The target was a DUF7079 domain-containing protein from Pseudomonadaceae: MNDPARESVWLALSELWLDTELDEGGRAAIAGILSISGFSVDELDAIYRLEVAPVVWSNTWVTAGVWDGFDPDWLFEACRRNQQRRHSLWHRGRCRLLRRAMTAAVEKDWRKIRAQL

The starting binder was an antibody Fv: VH: QVQLVQSGAEVKKPGASVKVSCKAFGYTFDYSAIHWVRQAPGQGLEWVGWIDGRSGGTRYAQKFQGRVTMTRDTSISTAYMELSRLRSDDTAVYYCARHPLSDGYLALDYWGQGTMVTVSS VL: DIQMTQSPSSVSASVGDRVTIACQASQSVYSILNWYQQRPGKAPQLLIYKASTLQSGVPSRFSGSGSGTDFTLTINSLQPEDFATYYCQQAYLPPFTFGGGTKLEIK

Structure prediction before any mutation:
């Protein structure tokens, strides 16, 4: 079953990895959508680490020309696959092992967004 | 071309409810939030609340909590605002306005034409 | 809630004048402030977002500045179509409150 609230979260979190630098306004906009999602901060953090980051962390696929967002159909399909395997020891292990590569560039912005929730 | 078209004017008695619609054209409804803003005659703008077009998640200004309900129907690209237990001081023009989620900044770039709601005994 | 205070509440000016409108927030909203223009009988229209960025199609005679709690909208060389009411809005934390408005009238 599709979860529109989770899809809105996937789309909002993916903006952290766009080829543009976030400012206070961009962080506040993401925080606003996350605040009405119905997910707890801990759940949002898990979605960030296990569902979204593993899909979008490489910027070689979102070259300098991708600034208005990832394709939603592709993003939702990929994040849904990660959602289905989020309890897999292999998937969780891979995300832990590669965490720096996946999130280091955006972790500072994510911490600031979390603080607003 | 982006356009928001609202339902027509309403005249209501105190204690009744009103439901205003806002139909979106020219963009993908699911990638925006809709804000509702009202303006009493001769007064300034007052934020009522917002709804995420995709998730249906809402937040309302405290003074409307418990009296307002915002909904949407994504299949017809329409947002709704229902205000119950109407009072004479709810007399206002009610606007819907678009907040595109893809811009990474909250701004109300397109507004509906407004719906006058008059509450009189 | 973040309170937004606009001044002056009204201003009378002539075509060609320069007008400055102030907006003050009760706490820092960083640069997360929008300006809207509302002509009589019409819906508001976005002029400026992010304190100083002009919306597409807005004439360059409009400019915005400020950050934190203090913001200004400046209109250089007023035109007849600029006679309207102007509202600021903080877009940082819900409720996303508006200023009380500044009515700009022709002298």
């Amino acid at each position: 079953m599709n979860d529109p609230a989770r899809e809105s979260v996937w789309l909002a979190l993916s903006e952290l990895w766009l080829d543009t630098e976030l400012d206070e306004g961009g962080r506040a906009a993401i925080a606003g959508i996350l605040s009405i999602s119905g997910f707890s901060v801990d759940e949002l953090d898990a979605i960030y680490r296990l569902e979204v980051a593993p899909v979008v962390w490489s910027n070689t696929w979102v070259t300098a020309g991708v600034w208005d967002g990832f394709d939603p159909d592709w993003l939702f399909e990929a994040c849904r696959r990660n959602q289905q395997r989020r309890h897999s020891l292999w998937h969780r292990g891979r995300c832990r092992l590669l965490r720096r590569a996946m999130t280091a560039a955006v972790e500072k912005d994510w911490r600031k967004i979390r603080a607003q929730l | 071309q982006v356009q928001l078209v609202q339902s027509g004017a309403e005249v209501k008695k105190p204690g009744a409810s009103v439901k205003v619609s806002c139909k979106a054209f020219g963009y993908t409804f699911d990638y925006s939030a809709i804000h509702w803003v009202r303006q009493a005659p001769g007064q300034g703008l007052e934020w009522v609340g917002w709804i995420d077009g995709r998730s249906g998640g809402t937040r309302y200004a405290q003074k409307f909590q418990g009296r307002v309900t915002m909904t949407r129907d994504t299949s017809i690209s329409t947002a709704y605002m229902e205000l119950s237990r109407l009072r004479s001081d709810d007399t206002a023009v009610y606007y819907c306005a678009r907040h595109p989620l893809s811009d990474g900044y909250l701004a109300l770039d397109y507004w509906g034409q407004g719906t006058m709601v008059t509450v009189s005994s | 809630d973040i309170q937004m205070t606009q001044s002056p509440s009204s201003v009378s000016a002539s075509v060609g004048d320069r007008v400055t409108i102030a907006c003050q927030a009760s706490q820092s909203v960083y640069s997360i402030l929008n300006w809207y223009q509302q002509r009589p009988g019409k819906a508001p229209q976005l002029l400026i977002y992010k304190a100083s960025t002009l919306q597409s199609g807005v004439p360059s005679r409009f400019s915005g500045s400020g950050s934190g709690t203090d913001f200004t909208l400046t209109i250089n060389s007023l035109q007849p179509e600029d006679f309207a009411t102007y509202y600021c809005q903080q877009a940082y934390l819900p409720p996303f409150t508006f200023g009380g408005g500044t009515k700009l009238e022709i002298k």

The site was mostly helical, with loop residues at its edges. VH covered target residues A5, E7, S8 and L11, along with P72, F76 and a nonpolar patch formed by G32, I33 and I36. VL met the target at D23, E24 and G25.

Antibody residues are labelled VH or VL, and unlabelled residues belong to the target. Numbering runs sequentially along each chain rather than following an antibody scheme. All structures and binding outcomes here came from a prediction model, and none was measured experimentally. Each mutant was compared with its parent sequence, the best design up to that point, and its mutations were kept only if it fared better.

## Mutant 1: VH 59 and VL 30

VH R59→K with VL Y30→G was predicted to bind much more weakly. In the parent sequence, the arginine had grazed S35 and I36, while the CDR-L1 tyrosine had rested against E24. The mutant could not be placed reliably on the target. Glycine leaves no side chain to cover E24, a plausible cost, although neither mutation was tested alone.

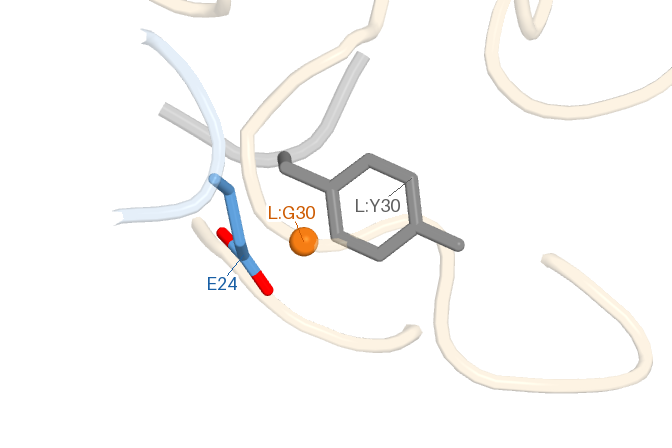
VL Y30→G beside target E24, with the old side chain in gray, the new residue in orange and the target in blue. The close-ups each come from a single predicted structure, whose polar contacts are dashed; some don't hold up in repeat predictions, and the text doesn't count them.

## Mutant 2: VL 32 and VL 96

VL I32→V with VL F96→Y was predicted to bind much more tightly. In CDR-L1, isoleucine had lain against E24 and G25, and the shorter valine kept the G25 contact. In CDR-L3, tyrosine brushed G32, where phenylalanine had made no consistent contact. A backbone hydrogen bond between VH G104 and G26 was lost, so the contacts did not readily explain the gain. Both mutations entered the parent sequence.

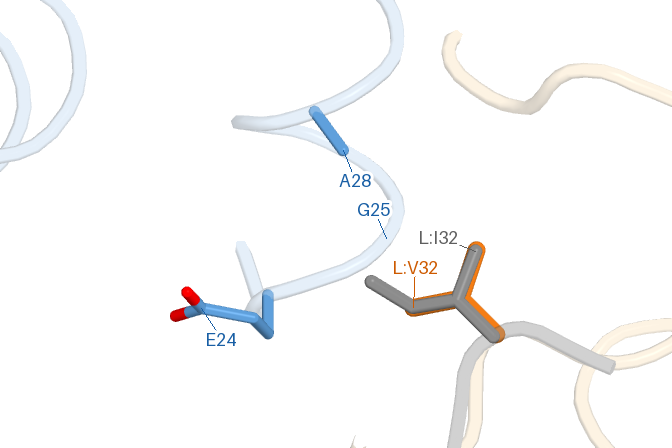
VL I32→V with target E24, G25 and A28.

## Mutant 3: VH 31 and VH 50

Combining VH Y31→M and VH W50→Y was predicted to be strongly deleterious. The CDR-H1 tyrosine had sat against P72, and the CDR-H2 tryptophan had spanned G32, I33 and I36. No dependable complex emerged for the mutant. Aromatic rings suit proline, and a broad indole suits the flat surface around a helical glycine, so either replacement may have fitted less well.

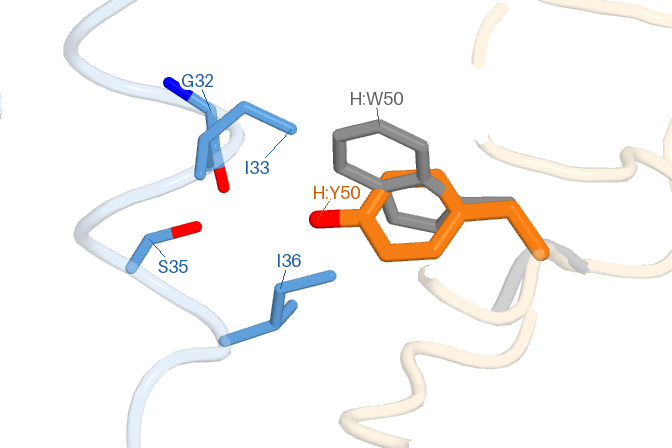
VH W50→Y overlaid on the parent pose, with target G32, I33, S35 and I36.

## Mutant 4: VH 52 and VL 32

With VH D52→S and the reversion VL V32→I, the antibody was far less likely to bind, by the model. The CDR-H2 aspartate had hydrogen-bonded to S8, and the valine had contacted G25. The mutant's position was uncertain. Serine may have been too short to reach S8, but the restored isoleucine could also have contributed.

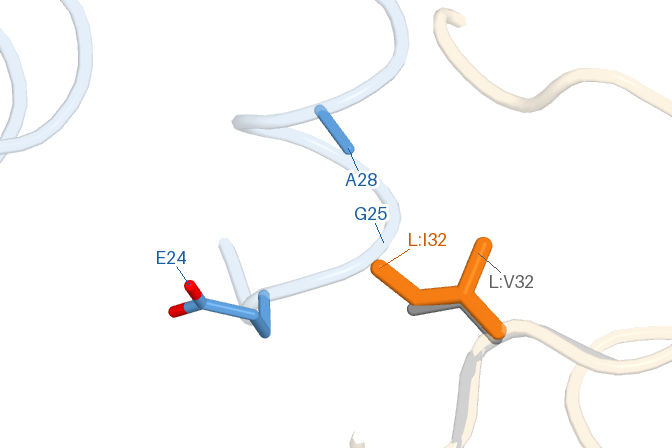
VL V32→I overlaid on the parent pose, near target E24, G25 and A28.

## Mutant 5: VL 30 and VL 50

Much weaker binding was predicted for VL Y30→F with VL K50→H. The tyrosine had leaned on E24, and the CDR-L2 lysine had lightly touched D23. The model found no convincing arrangement for this pair. Histidine is shorter than lysine and mostly uncharged, which probably suited this acidic stretch poorly, while phenylalanine kept the ring but lacked the hydroxyl.

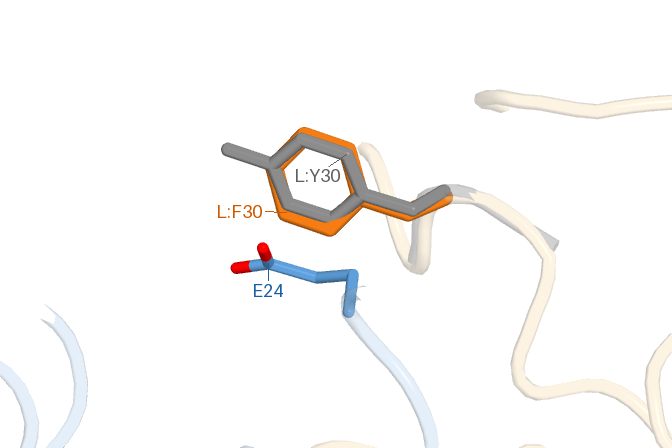
VL Y30→F superimposed on the parent pose, beside target E24.

## Mutant 6: VH 57 and VL 32

The mutant carrying VH G57→V and VL V32→Y was predicted to bind far more weakly. The CDR-H2 glycine had just reached I36, and the VL valine had fitted against G25. Both mutations added bulk close to the target, so crowding was a possible cause, though there was no trustworthy structure to confirm it.

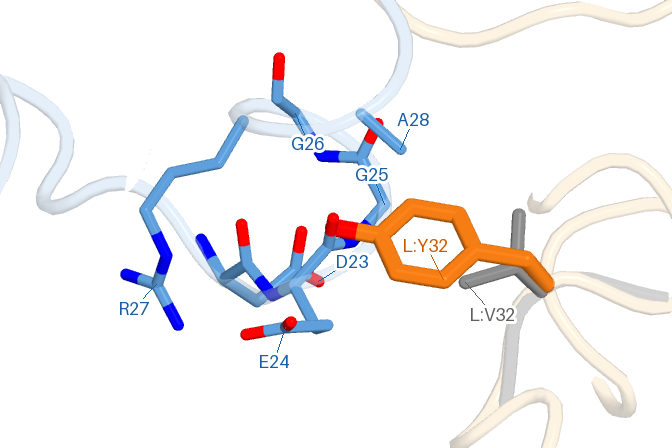
VL V32→Y overlaid on the parent pose, with target residues D23 through A28.

## Mutant 7: VH 52 and VH 57

VH D52→N plus VH G57→Y was predicted to be highly deleterious. The aspartate's bond to S8 and the glycine's light contact with I36 gave way to an unresolved interface. Asparagine can still form hydrogen bonds, but it lacks the charge that makes aspartate a strong acceptor. Tyrosine may also have strained a loop that relied on glycine's flexibility.

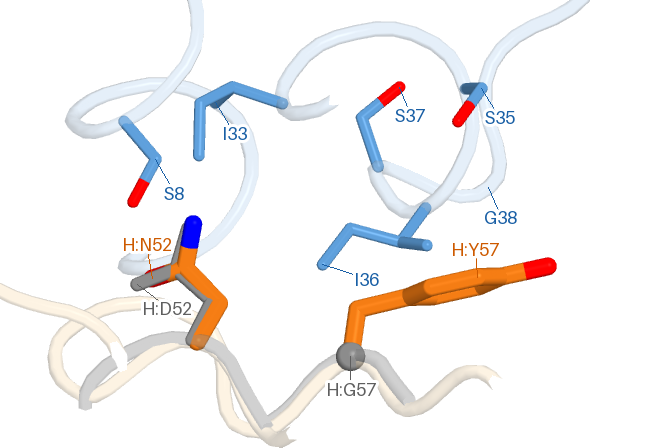
VH D52→N and VH G57→Y on the parent pose, with target residues including S8 and I36.

## Mutant 8: VH 54 and VH 57

By the model, VH R54→Y with VH G57→Y made binding much less likely. The CDR-H2 arginine had lain against P4, E7 and F76 and formed a salt bridge with E7, which tyrosine cannot do. The mutant had no well-defined placement. The lost charge was a likely factor, but it could not be separated from the added ring near I36.

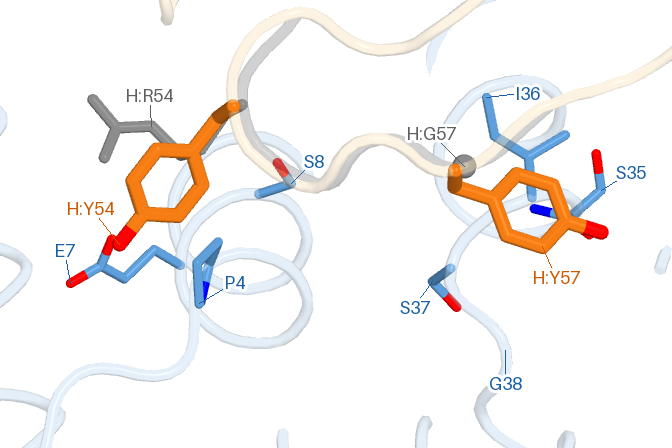
VH R54→Y and VH G57→Y on the parent pose, with target residues including P4, E7 and I36.

## Mutant 9: VH 59 and VH 102

VH R59→Q together with VH S102→R was predicted to be beneficial. In CDR-H2, glutamine settled against I36, which arginine had only skimmed. In CDR-H3, serine had scarcely reached E15, whereas the new arginine lay along L11 and hydrogen-bonded to the F70 backbone. Its long aliphatic stem and polar tip seemed well matched to that mixed surface.

Elsewhere, VH Y31 gained contact with L11 and VH R54 with S8, while VH W50 lost its hold on I33. Either mutation could have driven the improvement, and both joined the parent sequence.

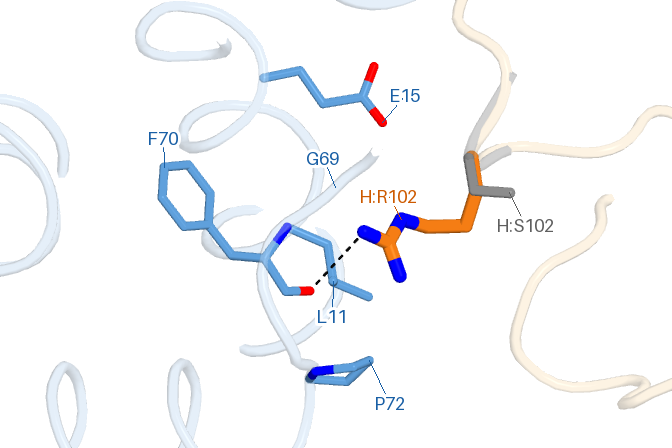
VH S102→R with target L11, E15, G69, F70 and P72.

## Mutant 10: VH 50 and VL 91

VH W50→F with VL A91→V was predicted to bind much more weakly. Tryptophan had covered G32 and I36, but the smaller phenylalanine reached only I36. In CDR-L3, valine lost the faint contact that alanine had made with A28.

The effects spread: VH R54 slipped from S8, VH Q59 left I36, and a salt bridge between VL K50 and D23 broke. A new contact between VH R102 and P72 apparently did not compensate.

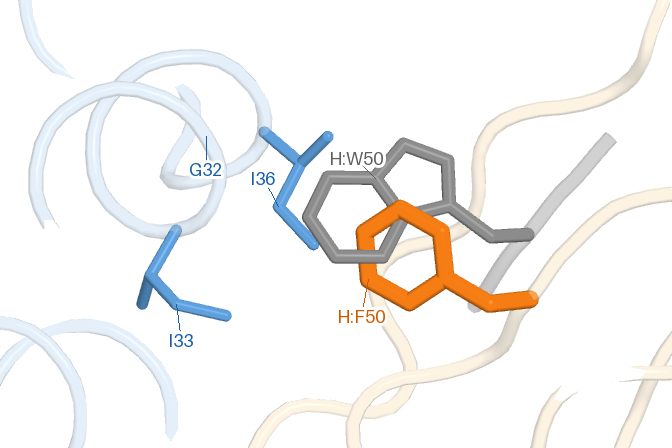
VH W50→F with target G32, I33 and I36.

## Mutant 11: VH 55 and VH 105

Pairing VH S55→T with VH Y105→F was predicted to be strongly deleterious. The CDR-H2 serine had nestled against A5, and the CDR-H3 tyrosine against G25. Although the pair only added a methyl group and removed a hydroxyl, the model no longer settled on a binding mode. The old contacts did not account for so large an effect.

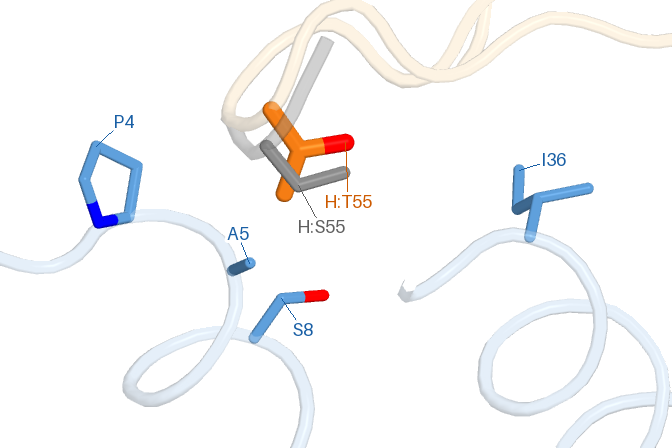
VH S55→T with target P4, A5, S8 and I36.

## Mutant 12: VH 54 and VH 55

The adjacent mutations VH R54→K and VH S55→V left the antibody far less likely to bind, by the model. Arginine had contacted P4, S8 and F76 while pairing with E7, and serine had sat against A5. The new interface was too uncertain to read. Lysine kept the charge, so arginine's reach and flat tip may have mattered, or the branched valine may have fitted badly.

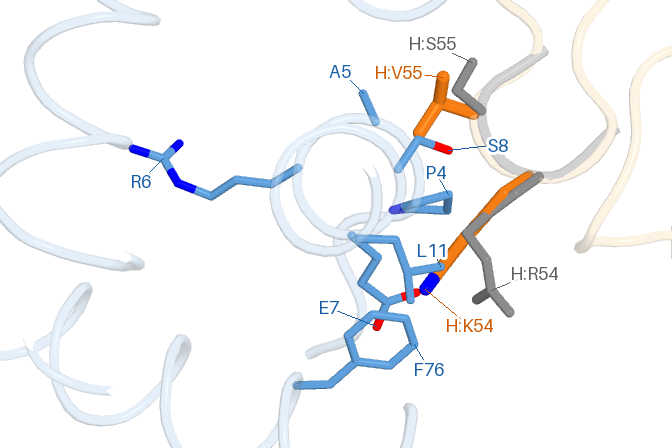
VH R54→K and VH S55→V on the parent pose, with target residues including P4, A5, E7 and F76.

## Mutant 13: VH 31 and VL 30

VH Y31→V with VL Y30→F was predicted to bind more weakly. Valine only grazed L11, where tyrosine had covered both L11 and P72. Phenylalanine preserved the contact with E24, and VH W50 regained I33. This pointed to the missing VH ring as the likelier cost, without proving the VL mutation neutral.

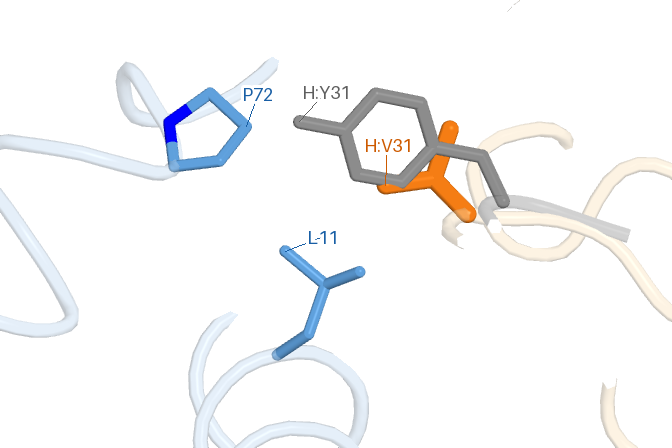
VH Y31→V with target L11 and P72.

## Mutant 14: VH 31 and VH 101

The model predicted VH Y31→N with VH L101→R to be deleterious. Asparagine made only glancing contact with L11 and P72. In CDR-H3, arginine kept leucine's contact with I33 and added hydrogen bonds to the side chain and backbone of S8. VH W50 also recovered I33, but VH R102 lost its bond to F70. The gains apparently did not offset that loss and the looser fit at VH 31.

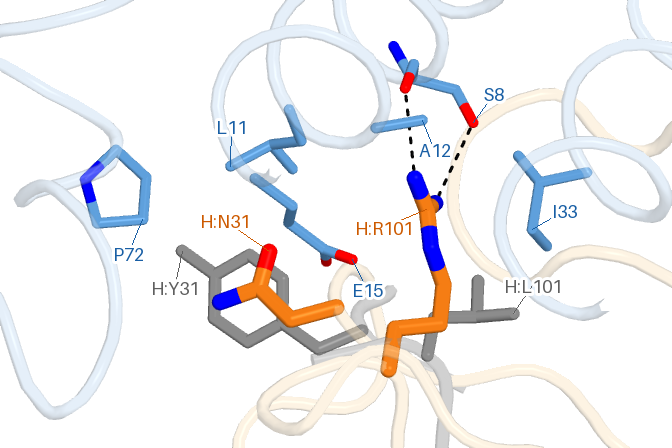
VH L101→R and VH Y31→N with target residues including S8, L11, I33 and P72.

## Mutant 15: VH 54 and VH 106

With VH R54→S and VH L106→R, predicted binding was much weaker. The original arginine had bridged to E7 amid P4, S8 and F76, and the CDR-H3 leucine had brushed A29. No reliable complex was obtained. Serine could supply neither arginine's charge nor its reach, and a new charge beside the nonpolar A29 may have added to the cost.

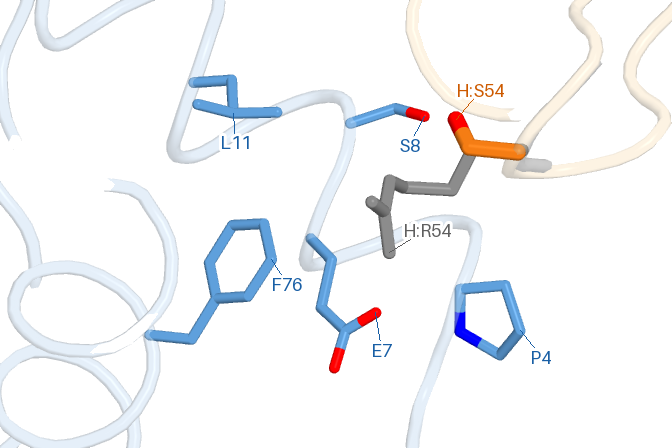
VH R54→S overlaid on the parent pose, with target P4, E7, S8, L11 and F76.

## Mutant 16: VH 55 and VH 104

VH S55→N with VH G104→K was predicted to bind far more weakly. Asparagine kept serine's contact with A5, extended to P4 and S8, and hydrogen-bonded to S8. The CDR-H3 glycine had skimmed E15, G25, G26 and A29, whereas lysine hydrogen-bonded to T20 and made a backbone-to-backbone bond with G26.

VH W50 and VH L106 also closed in on I33 and A29, respectively, while VH R54 lost S8. These contacts did not explain the drop, a reminder that a busier interface need not be a more favorable one.

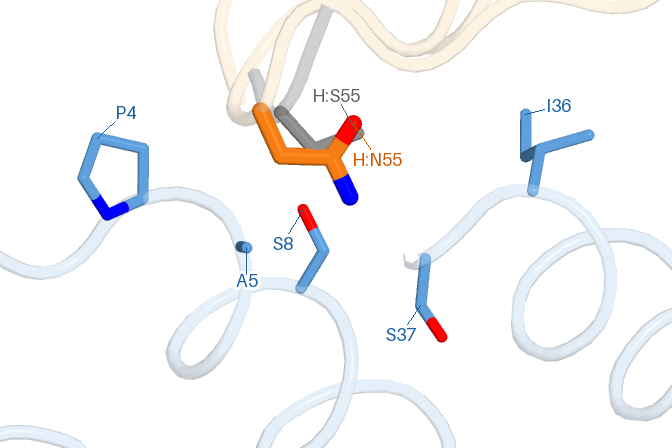
VH S55→N with target P4, A5, S8, I36 and S37.

## The best design

Mutant 9 ranked highest and was predicted to bind much more tightly than the starting antibody. It carried VH R59→Q, VH S102→R, VL I32→V and VL F96→Y, and its interface was modelled with confidence.

Its sequence was: VH: QVQLVQSGAEVKKPGASVKVSCKAFGYTFDYSAIHWVRQAPGQGLEWVGWIDGRSGGTQYAQKFQGRVTMTRDTSISTAYMELSRLRSDDTAVYYCARHPLRDGYLALDYWGQGTMVTVSS VL: DIQMTQSPSSVSASVGDRVTIACQASQSVYSVLNWYQQRPGKAPQLLIYKASTLQSGVPSRFSGSGSGTDFTLTINSLQPEDFATYYCQQAYLPPYTFGGGTKLEIK

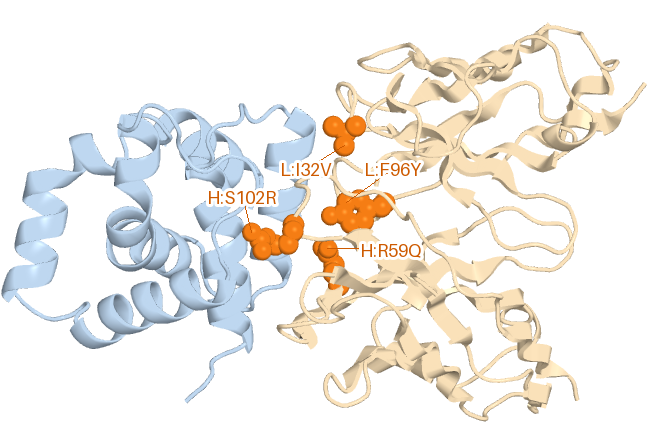
The whole final complex, with the target in pale blue, the antibody in pale orange and the side chains that differ from the start as orange spheres.

## What this target wants from a binder

Because mutations came in pairs, the preferences at single positions remained inferences. The predictions favored large aromatics on the nonpolar patches, with VH W50 over G32 and I36 and VH Y31 over L11 and P72. Nearby, VH L101 covered I33 and VH Q59 met I36. The favored polar anchors were arginine at VH 54 for E7, aspartate at VH 52 for S8, arginine at VH 102 for the F70 backbone, and lysine at VL 50 for D23.

Along the helix from E24 to G32, the preferred design placed a compact valine at VL 32 and tyrosines at VL 30, VL 92, VL 96 and VH 105. It also kept small residues at VH S55, VH G57 and VH G104, and every mutant that enlarged any of those three was predicted to bind much more weakly. The predictions thus argued against adding bulk there, shrinking the aromatics at VH 31 and VH 50, replacing the charged anchors, or trusting extra hydrogen bonds alone to improve a design.